This site sets two chemical tasks at once. Part of it is a greasy patch on the target's strands, which calls for nonpolar surface that excludes water. Beside it run loops rich in glycine and proline, which offer few side chains to grip but plenty of polar backbone, along with one positively charged arginine. A good binder has to serve both.

The target is a secretion system C-terminal sorting domain-containing protein from an unclassified Pedobacter. The binder is an antibody Fv, with H: marking heavy-chain residues and L: light-chain residues; residues without a prefix belong to the target. Numbering is sequential along each chain. All structures and all effects on binding described here come from a computer model's predictions, not from laboratory measurements.

Target sequence: MATANKNLITTQSELGTDGLITERGIKAYPNPLKETLNVSWGSPDKIFLKSLDVYSVGGNRVFSMSYKPDERQATITFQQLPPGTYLLVGRYSDSKTETIKLIKY

Starting antibody, the first parent: VH: EVQLLESGGGVVQPGGSLRLSCAASGFTLDNQILNWVRQAPGRGLEWVSAINLIFDVTYYADSVKGRFTISRDNSKNTLYLQMNSLRAEDTAVYYCAKREKFDVDDDFYYAIHYWGQGTLVTVSS VL: DIVMTQSPLSLPVTPGEPASISCRSSQSLVTSNGNSFLDWYLQKPGQSPQLLIYLVSNRASGVPDRFSGSGSGTDFTLKISRVEAEDVGVYYCMQIWQEPYTFGQGTRLEIK

Backbone model:
């Protein structure tokens, strides 16, 4: 995952969705996306993903879902969200988070 | 008490450059969402740019993309707007503004709540 | 870009009378949770803008309860139940649903 202090619209483009996986195995595709985002994640060493949140760049949460310890994937509908940049935040049972920048057309 | 104080406005020729500063007090910039909003004389408000320091993201209105750069210096607790290739239509009072996090039911909502006094930029021959 | 259209643009009001300002967006501002990302600001003469109402209907701290906001989707209204002299200024709605964020043209409220 690239570190960003600037507009990263093209830095982590959709170069092979399988090649952009977070440390804990969160994968979100397609990115850029139009209507639907597929998310999968790993569950290392009895650590599990508790939630996925999506924020607009303005800081407002536009989606939130909690997951059970045995879940490993989800589909998020962006159809009602405007084009723009979003932040997908995964929160784990050990309080760590991972963030993926999303571009929606 | 949250305060924002803009400076750096002035008169500049078309094509010129200017850097605006916004000194913040009563809070530190980290984990904040800060904005520049402008108002041409006798006109309405226009959002220009923002920096979301929770996620380290900057974003711009199309009218200024490629010409303006928002940035900050944490050691000075100061937000900047570097304005290049200035045009007559960039003439405005420029406000620095900060979003506040409001509790709404079981969630949060960010809206611009704190505004500086503004600094005037005039682009003319 | 989402266009925000306010009406009226000029609003002379007799003190003590109610006032109503309409704001219409060119696209829906509503999220899946039913919230609409619409705020109201007041700019008094010679001053910076100040937040009045956030998320359609929530008054900011210090805003008198004679101010109320309503609406959803594309149509929003700011009401002042009894206008006072201190309410003079320009009122703006603002959408923060889609970049670039946009304001209405402003409604200038004046005392008759």
């Amino acid at each position: 995952m690239a570190t960003a202090n600037k507009n990263l619209i093209t830095t982590q483009s959709e170069l092979g969705t399988d090649g952009l996986i977070t440390e804990r195995g969160i994968k979100a595709y397609p990115n850029p996306l139009k209507e639907t985002l597929n998310v999968s994640w790993g569950s290392p060493d009895k650590i599990f993903l508790k939630s996925l949140d999506v924020y607009s760049v303005g800081g407002n949460r536009v989606f939130s879902m909690s997951y059970k310890p045995d879940e490993r994937q989800a589909t998020i509908t962006f159809q009602q969200l405007p084009p723009g940049t979003y932040l997908l935040v995964g929160r784990y049972s050990d309080s760590k988070t991972e963030t993926i920048k999303l571009i929606k057309y | 008490e949250v305060q924002l104080l803009e400076s750096g406005g002035g008169v500049v020729q078309p094509g010129g450059s200017l850097r605006l500063s916004c000194a913040a007090s009563g809070f530190t910039l980290d984990n904040q969402i800060l904005n520049w909003v402008r108002q041409a004389p006798g006109r309405g408000l226009e959002w220009v740019s923002a920096i979301n320091l929770i996620f380290d993201v900057t974003y711009y209105a199309d009218s200024v993309k490629g010409r303006f750069t928002i940035s900050r210096d944490n050691s000075k607790n100061t937000l900047y707007l570097q304005m290049n290739s200035l045009r007559a239509e960039d003439t405005a009072v420029y406000y620095c503004a900060k979003r506040e996090k409001f509790d709404v039911d079981d969630d949060f909502y960010y809206a611009i709540h704190y505004w500086g006094q503004g600094t005037l930029v005039t682009v003319s021959s | 870009d989402i266009v925000m259209t306010q009406s009226p643009l000029s609003l002379p009001v007799t003190p003590g009378e109610p006032a109503s300002i309409s704001c219409r967006s060119s696209q829906s501002l509503v999220t899946s949770n039913g919230n609409s990302f619409l705020d109201w600001y007041l700019q008094k003469p010679g001053q910076s803008p100040q937040l009045l109402i956030y998320l359609v209907s929530n008054r900011a701290s210090g805003v008198p309860d004679r101010f109320s906001g309503s609406g959803s989707g594309t149509d929003f209204t700011l009401k002042i139940s009894r206008v006072e002299a201190e309410d003079v200024g320009v009122y703006y709605c603002m959408q923060i649903w889609q970049e670039p964020y946009t304001f209405g043209q402003g409604t200038r409220l004046e005392i008759k």

### H:Y110F

Q: H:Y110 sits in CDR-H3, the heavy chain's third binding loop. What does the mutation Y110F, which removes only a hydroxyl, do?

A: It makes essentially no predicted difference, so the parent stays. Tyrosine rests against target G59, and its own backbone hydrogen-bonds to N60. Phenylalanine keeps both contacts, while H:F55, elsewhere, loses its touch on Y55. The likely reason for the tie is that the hydroxyl was doing little here.

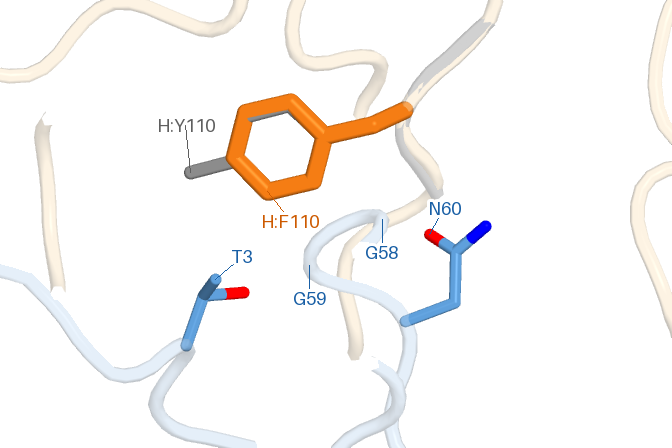
H:Y110F, with the old binder laid onto the new pose: old side chain gray, new one orange, target T3, G58, G59 and N60 blue. In every panel, a dashed line is a polar contact in that particular model; the text counts only contacts that most of the models share.

### L:T31H

Q: L:T31, in CDR-L1, becomes histidine. How does the candidate with T31H compare?

A: It is a better predicted binder and becomes the parent. Threonine makes no steady contact with the target. Histidine lies against V62 and its side chain hydrogen-bonds to that residue's backbone. A plausible reason is that the larger ring, both polar and aromatic, can do two jobs where threonine did none.

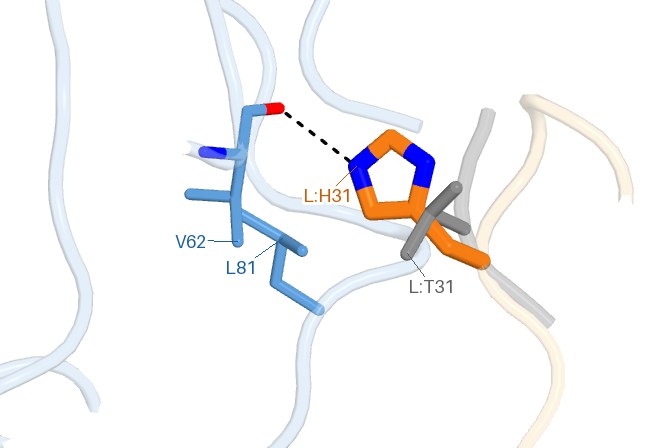
L:T31H beside target V62 and L81.

### H:R99K

Q: With L:T31H in place, H:R99 in CDR-H3 changes to lysine. Does R99K matter, given that the positive charge is kept?

A: Yes, the calculation strongly favors it, and K99 joins the parent. Yet the listed contact is the same before and after: a side-chain hydrogen bond to the backbone of G58. The contacts therefore don't explain the size of this predicted gain. They show only that lysine can do arginine's job at this spot.

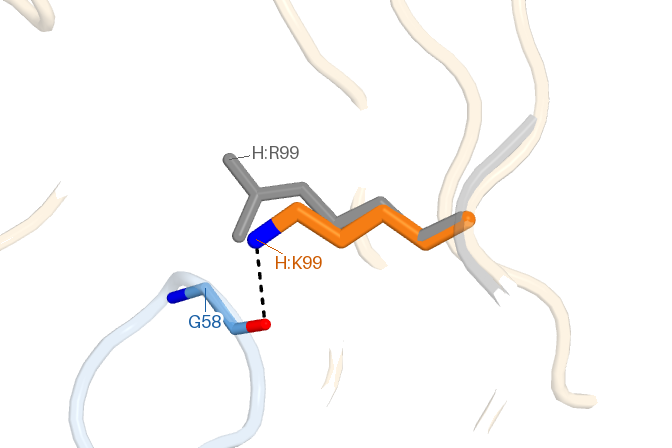
H:R99K, with the old binder laid onto the new pose, beside target G58.

### H:N31G

Q: H:N31, in CDR-H1, loses its whole side chain in the mutation N31G. What follows?

A: No predicted change, and the parent is kept. Neither asparagine nor glycine makes a steady contact with the target. The tie probably reflects a side chain that contributes little to this interface.

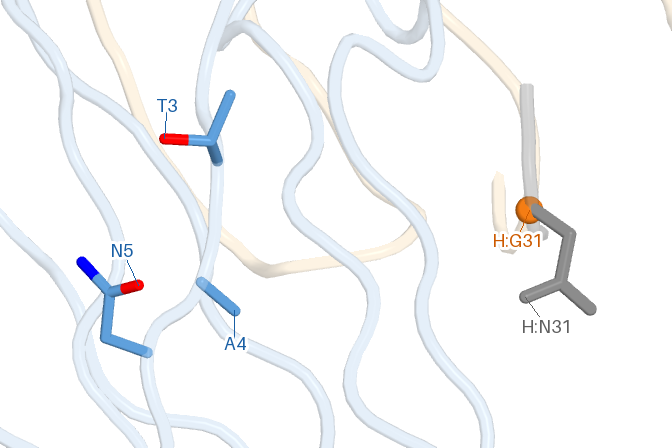
H:N31G, with target T3, A4 and N5 drawn.

### H:I54Y

Q: H:I54 is in CDR-H2, next to H:F55. What does the bulkier, more polar tyrosine of I54Y bring?

A: A predicted loss, so isoleucine stays. Neither residue touches the target steadily. What changes is next door, where H:F55 no longer reaches Y55. Tyrosine's extra bulk may disturb its neighbor, though the contacts can't prove it.

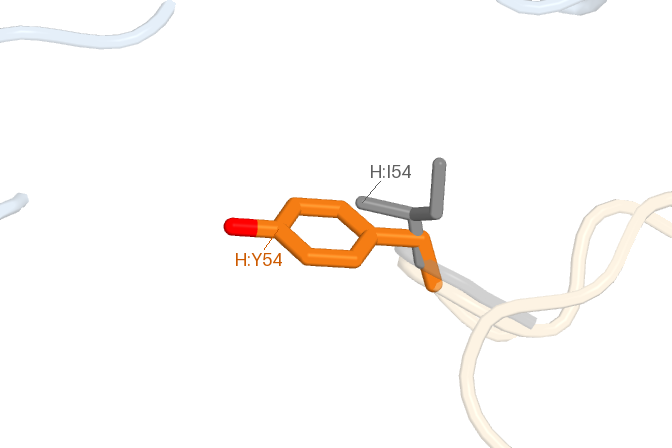
H:I54Y, with no target residue close enough to be drawn.

### H:Y59R/L:Q98L

Q: Two mutations arrive together: Y59R in CDR-H2 and Q98L in CDR-L3. How does the pair fare?

A: The pair is a far poorer predicted binder, and neither mutation is kept. In the parent, H:Y59 lies against V57 and L:Q98 against P82. The model can't place either replacement with confidence, so both contacts become uncertain. Giving up an aromatic ring for a charge beside a valine could hurt, but this candidate can't say which mutation is to blame.

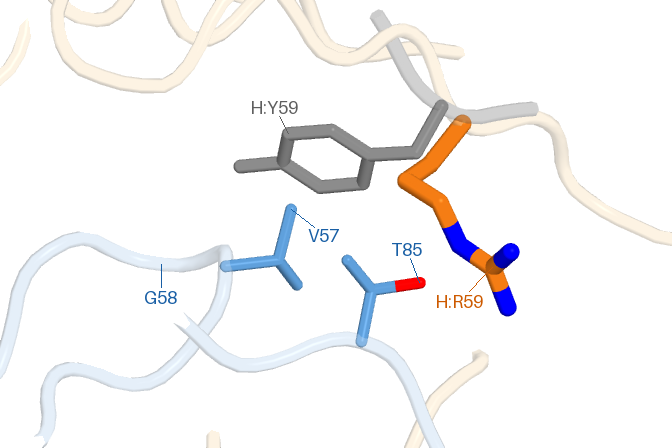
H:Y59R, with target V57, G58 and T85 drawn.

### H:V57F

Q: H:V57, also in CDR-H2, touches the target's own V57. Would the larger phenylalanine of V57F do better?

A: The calculation disfavors it heavily, and valine remains. Phenylalanine still meets target V57 and adds T85 and K101, so this candidate loses despite having more contacts at the position. One possible reason is size: the ring may be too big for a space that suits valine.

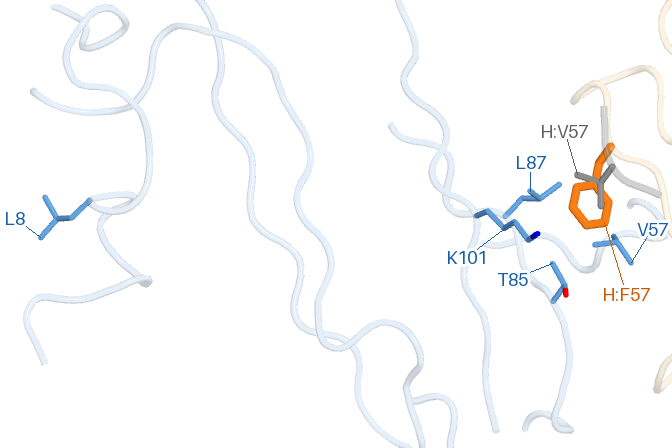
H:V57F among target L8, V57, T85, L87 and K101.

### H:Y59W

Q: H:Y59 now changes alone, to tryptophan. What does Y59W do?

A: Its predicted binding matches the parent's, so tyrosine stays. Tyrosine touches V57; tryptophan touches V57 and G58, and L:E99 picks up G84. The added contacts bring no visible benefit. Both residues are large and aromatic, which may be why they are interchangeable here.

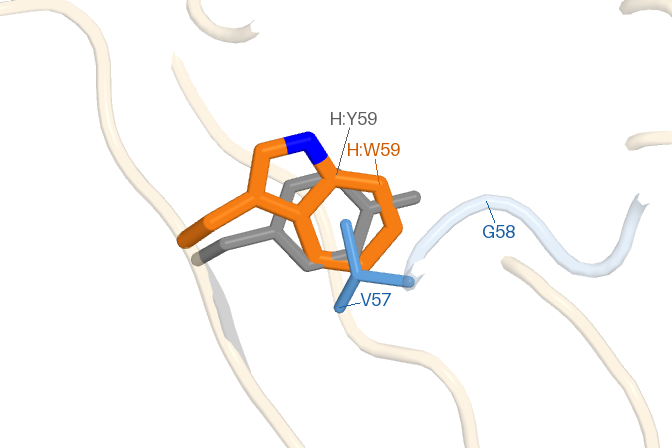
H:Y59W beside target V57 and G58.

### L:V30L/L:Y101P

Q: Two light-chain mutations come together, V30L in CDR-L1 and Y101P in CDR-L3. Where does this candidate land?

A: It shows a predicted gain, and both mutations enter the parent. L:V30 has no steady contact, and neither does its leucine replacement. L:Y101 only grazes V57 and G58, and proline gives up even that. Meanwhile L:E99 gains contact with G84. That same contact appeared with H:Y59W without any benefit, so it is a weak explanation, and the two mutations can't be credited separately.

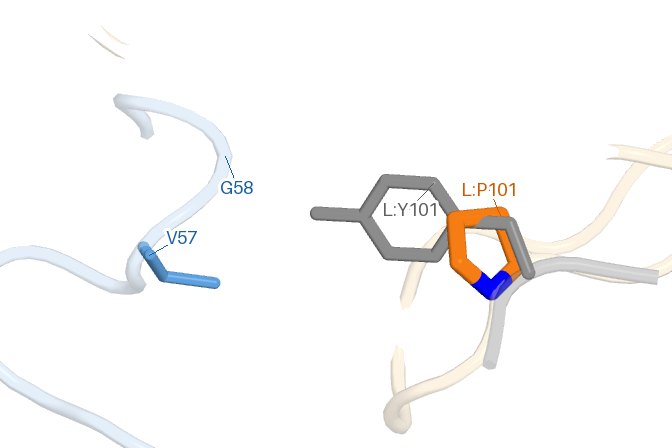
L:Y101P, with target V57 and G58 drawn.

### H:N52S/H:F55M

Q: Two CDR-H2 residues change at once, N52S and F55M. What is the result?

A: A large predicted loss; the parent stands. H:N52 hydrogen-bonds through its side chain to the backbone of V57, while serine makes only slight contact there. H:F55 covers Y55, L87, V89 and T99; methionine keeps L87 but shifts to V57, T85 and Y86. Losing the hydrogen bond and the aromatic ring could both matter, and the pair doesn't separate them.

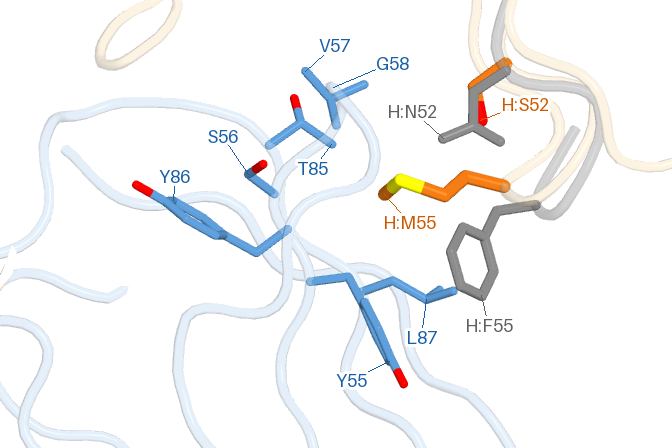
H:N52S and H:F55M among target Y55, S56, V57, G58, T85, Y86 and L87.

### H:I33T

Q: H:I33, in CDR-H1, has only marginal contact with G58 and G59. Does it matter if I33T makes it smaller and more polar?

A: Very much: this is a far poorer predicted binder, and isoleucine is kept. Threonine still grazes G58, but the neighbors rearrange. H:N52 loses its hydrogen bond to V57, H:F55 loses Y55, and H:V57 moves from target V57 to L87. Isoleucine's greasy bulk may help hold these residues in place.

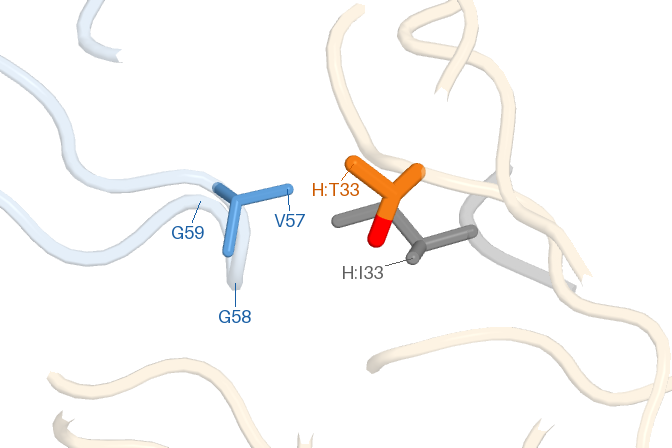
H:I33T, with target V57, G58 and G59 drawn.

### H:Y110F on the current parent

Q: The mutation Y110F returns, now alongside L:H31, H:K99, L:L30 and L:P101. Does the new background change its effect?

A: No, the candidate is again level with the parent in the calculation, and tyrosine stays. The contact with G59 and the backbone hydrogen bond to N60 both persist. As before, the hydroxyl seems dispensable.

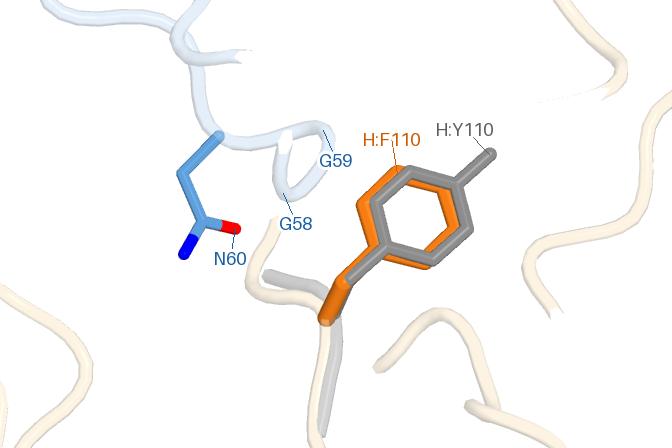
H:Y110F on the current parent, beside target G58, G59 and N60.

### H:F55N

Q: H:F55 faces the strand patch. What happens when F55N puts a small polar side chain there?

A: The model predicts a large loss, and phenylalanine stays. Asparagine keeps L87 but gives up Y55, V89 and T99. H:N52 also loses its hydrogen bond to V57. A polar amide is probably a poor substitute for a ring against a mostly greasy surface.

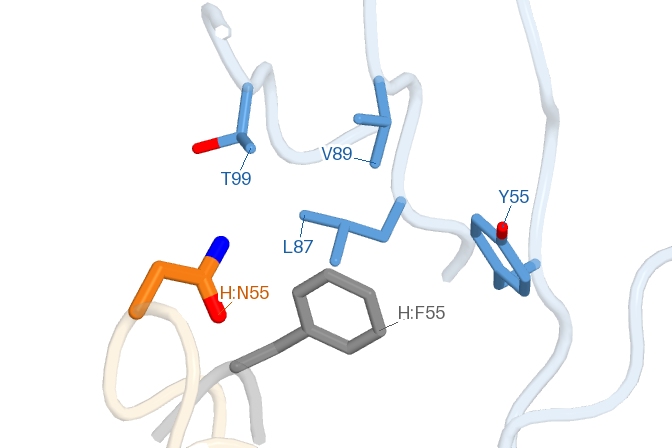
H:F55N, with target Y55, L87, V89 and T99 drawn.

### H:F55L/H:Y59M

Q: F55L and Y59M replace two CDR-H2 rings with flexible, nonpolar side chains. Is greasiness enough?

A: Not for this pair, which the calculation strongly disfavors; neither mutation is adopted. Leucine keeps only L87 of the four residues that H:F55 covers. Methionine still touches V57, and L:E99 loses G84. The lost coverage at position 55 is a reasonable suspect, but the two mutations aren't tested apart.

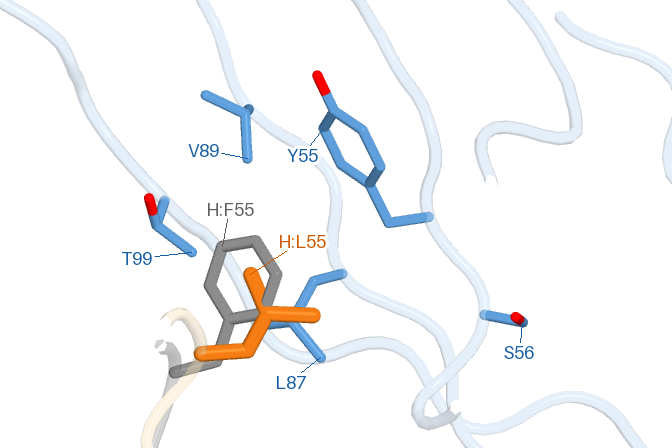
H:F55L, with target Y55, S56, L87, V89 and T99 drawn.

### H:Y110R

Q: At H:Y110, the mutation Y110R swaps the ring for a long, charged side chain. What does it do?

A: Nothing the calculation can distinguish, so the parent is unchanged. Arginine keeps the contact with G59 and the backbone hydrogen bond to N60, and its side chain adds a hydrogen bond to the backbone of G59. Because the backbone bond survives every replacement here, it may matter more than the side chain.

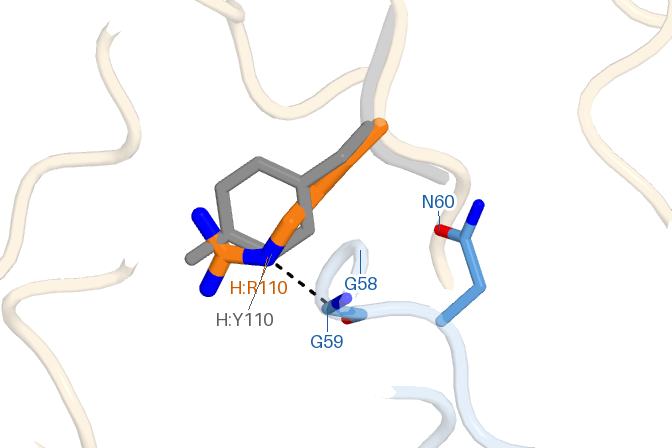
H:Y110R beside target G58, G59 and N60.

### The best design and what the site wants

The best design overall carries L:T31H, H:R99K, L:V30L and L:Y101P, and is a far better predicted binder than the starting antibody.

Final sequence: VH: EVQLLESGGGVVQPGGSLRLSCAASGFTLDNQILNWVRQAPGRGLEWVSAINLIFDVTYYADSVKGRFTISRDNSKNTLYLQMNSLRAEDTAVYYCAKKEKFDVDDDFYYAIHYWGQGTLVTVSS VL: DIVMTQSPLSLPVTPGEPASISCRSSQSLLHSNGNSFLDWYLQKPGQSPQLLIYLVSNRASGVPDRFSGSGSGTDFTLKISRVEAEDVGVYYCMQIWQEPPTFGQGTRLEIK

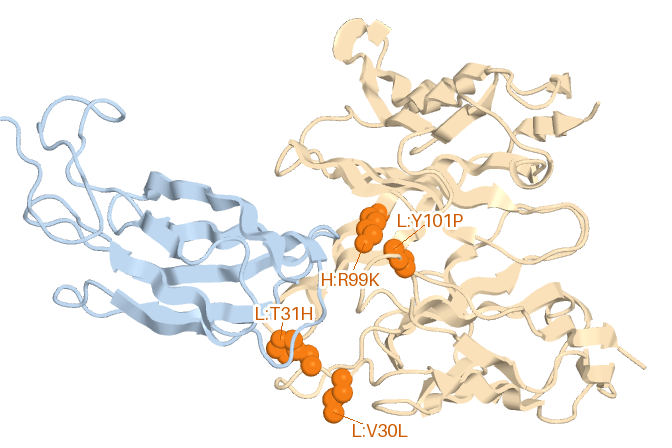
The whole final complex, target pale blue and binder pale orange, with the side chains that differ from the start as orange spheres.

The predictions favor a broad aromatic side chain at H:55, against Y55, L87, V89 and T99. Asparagine alone fails there; leucine and methionine fail too, but only in company with other mutations. H:57 favors compact valine over phenylalanine, and H:33 favors isoleucine over threonine despite its slight contact. H:59 accepts tyrosine or tryptophan, while arginine and methionine appear only in losing pairs.

Along the loops, the site rewards side chains that reach exposed backbone: lysine at H:99 for G58, histidine at L:31 for V62 and, less certainly, asparagine at H:52 for V57. H:110 tolerates tyrosine, phenylalanine or arginine. H:D107 pairs its negative charge with R61, and L:W97 covers L81 and P82, though neither was varied.

What to avoid is polarity against the strand patch, extra bulk at H:54 or H:57, and the assumption that more contacts mean better predicted binding.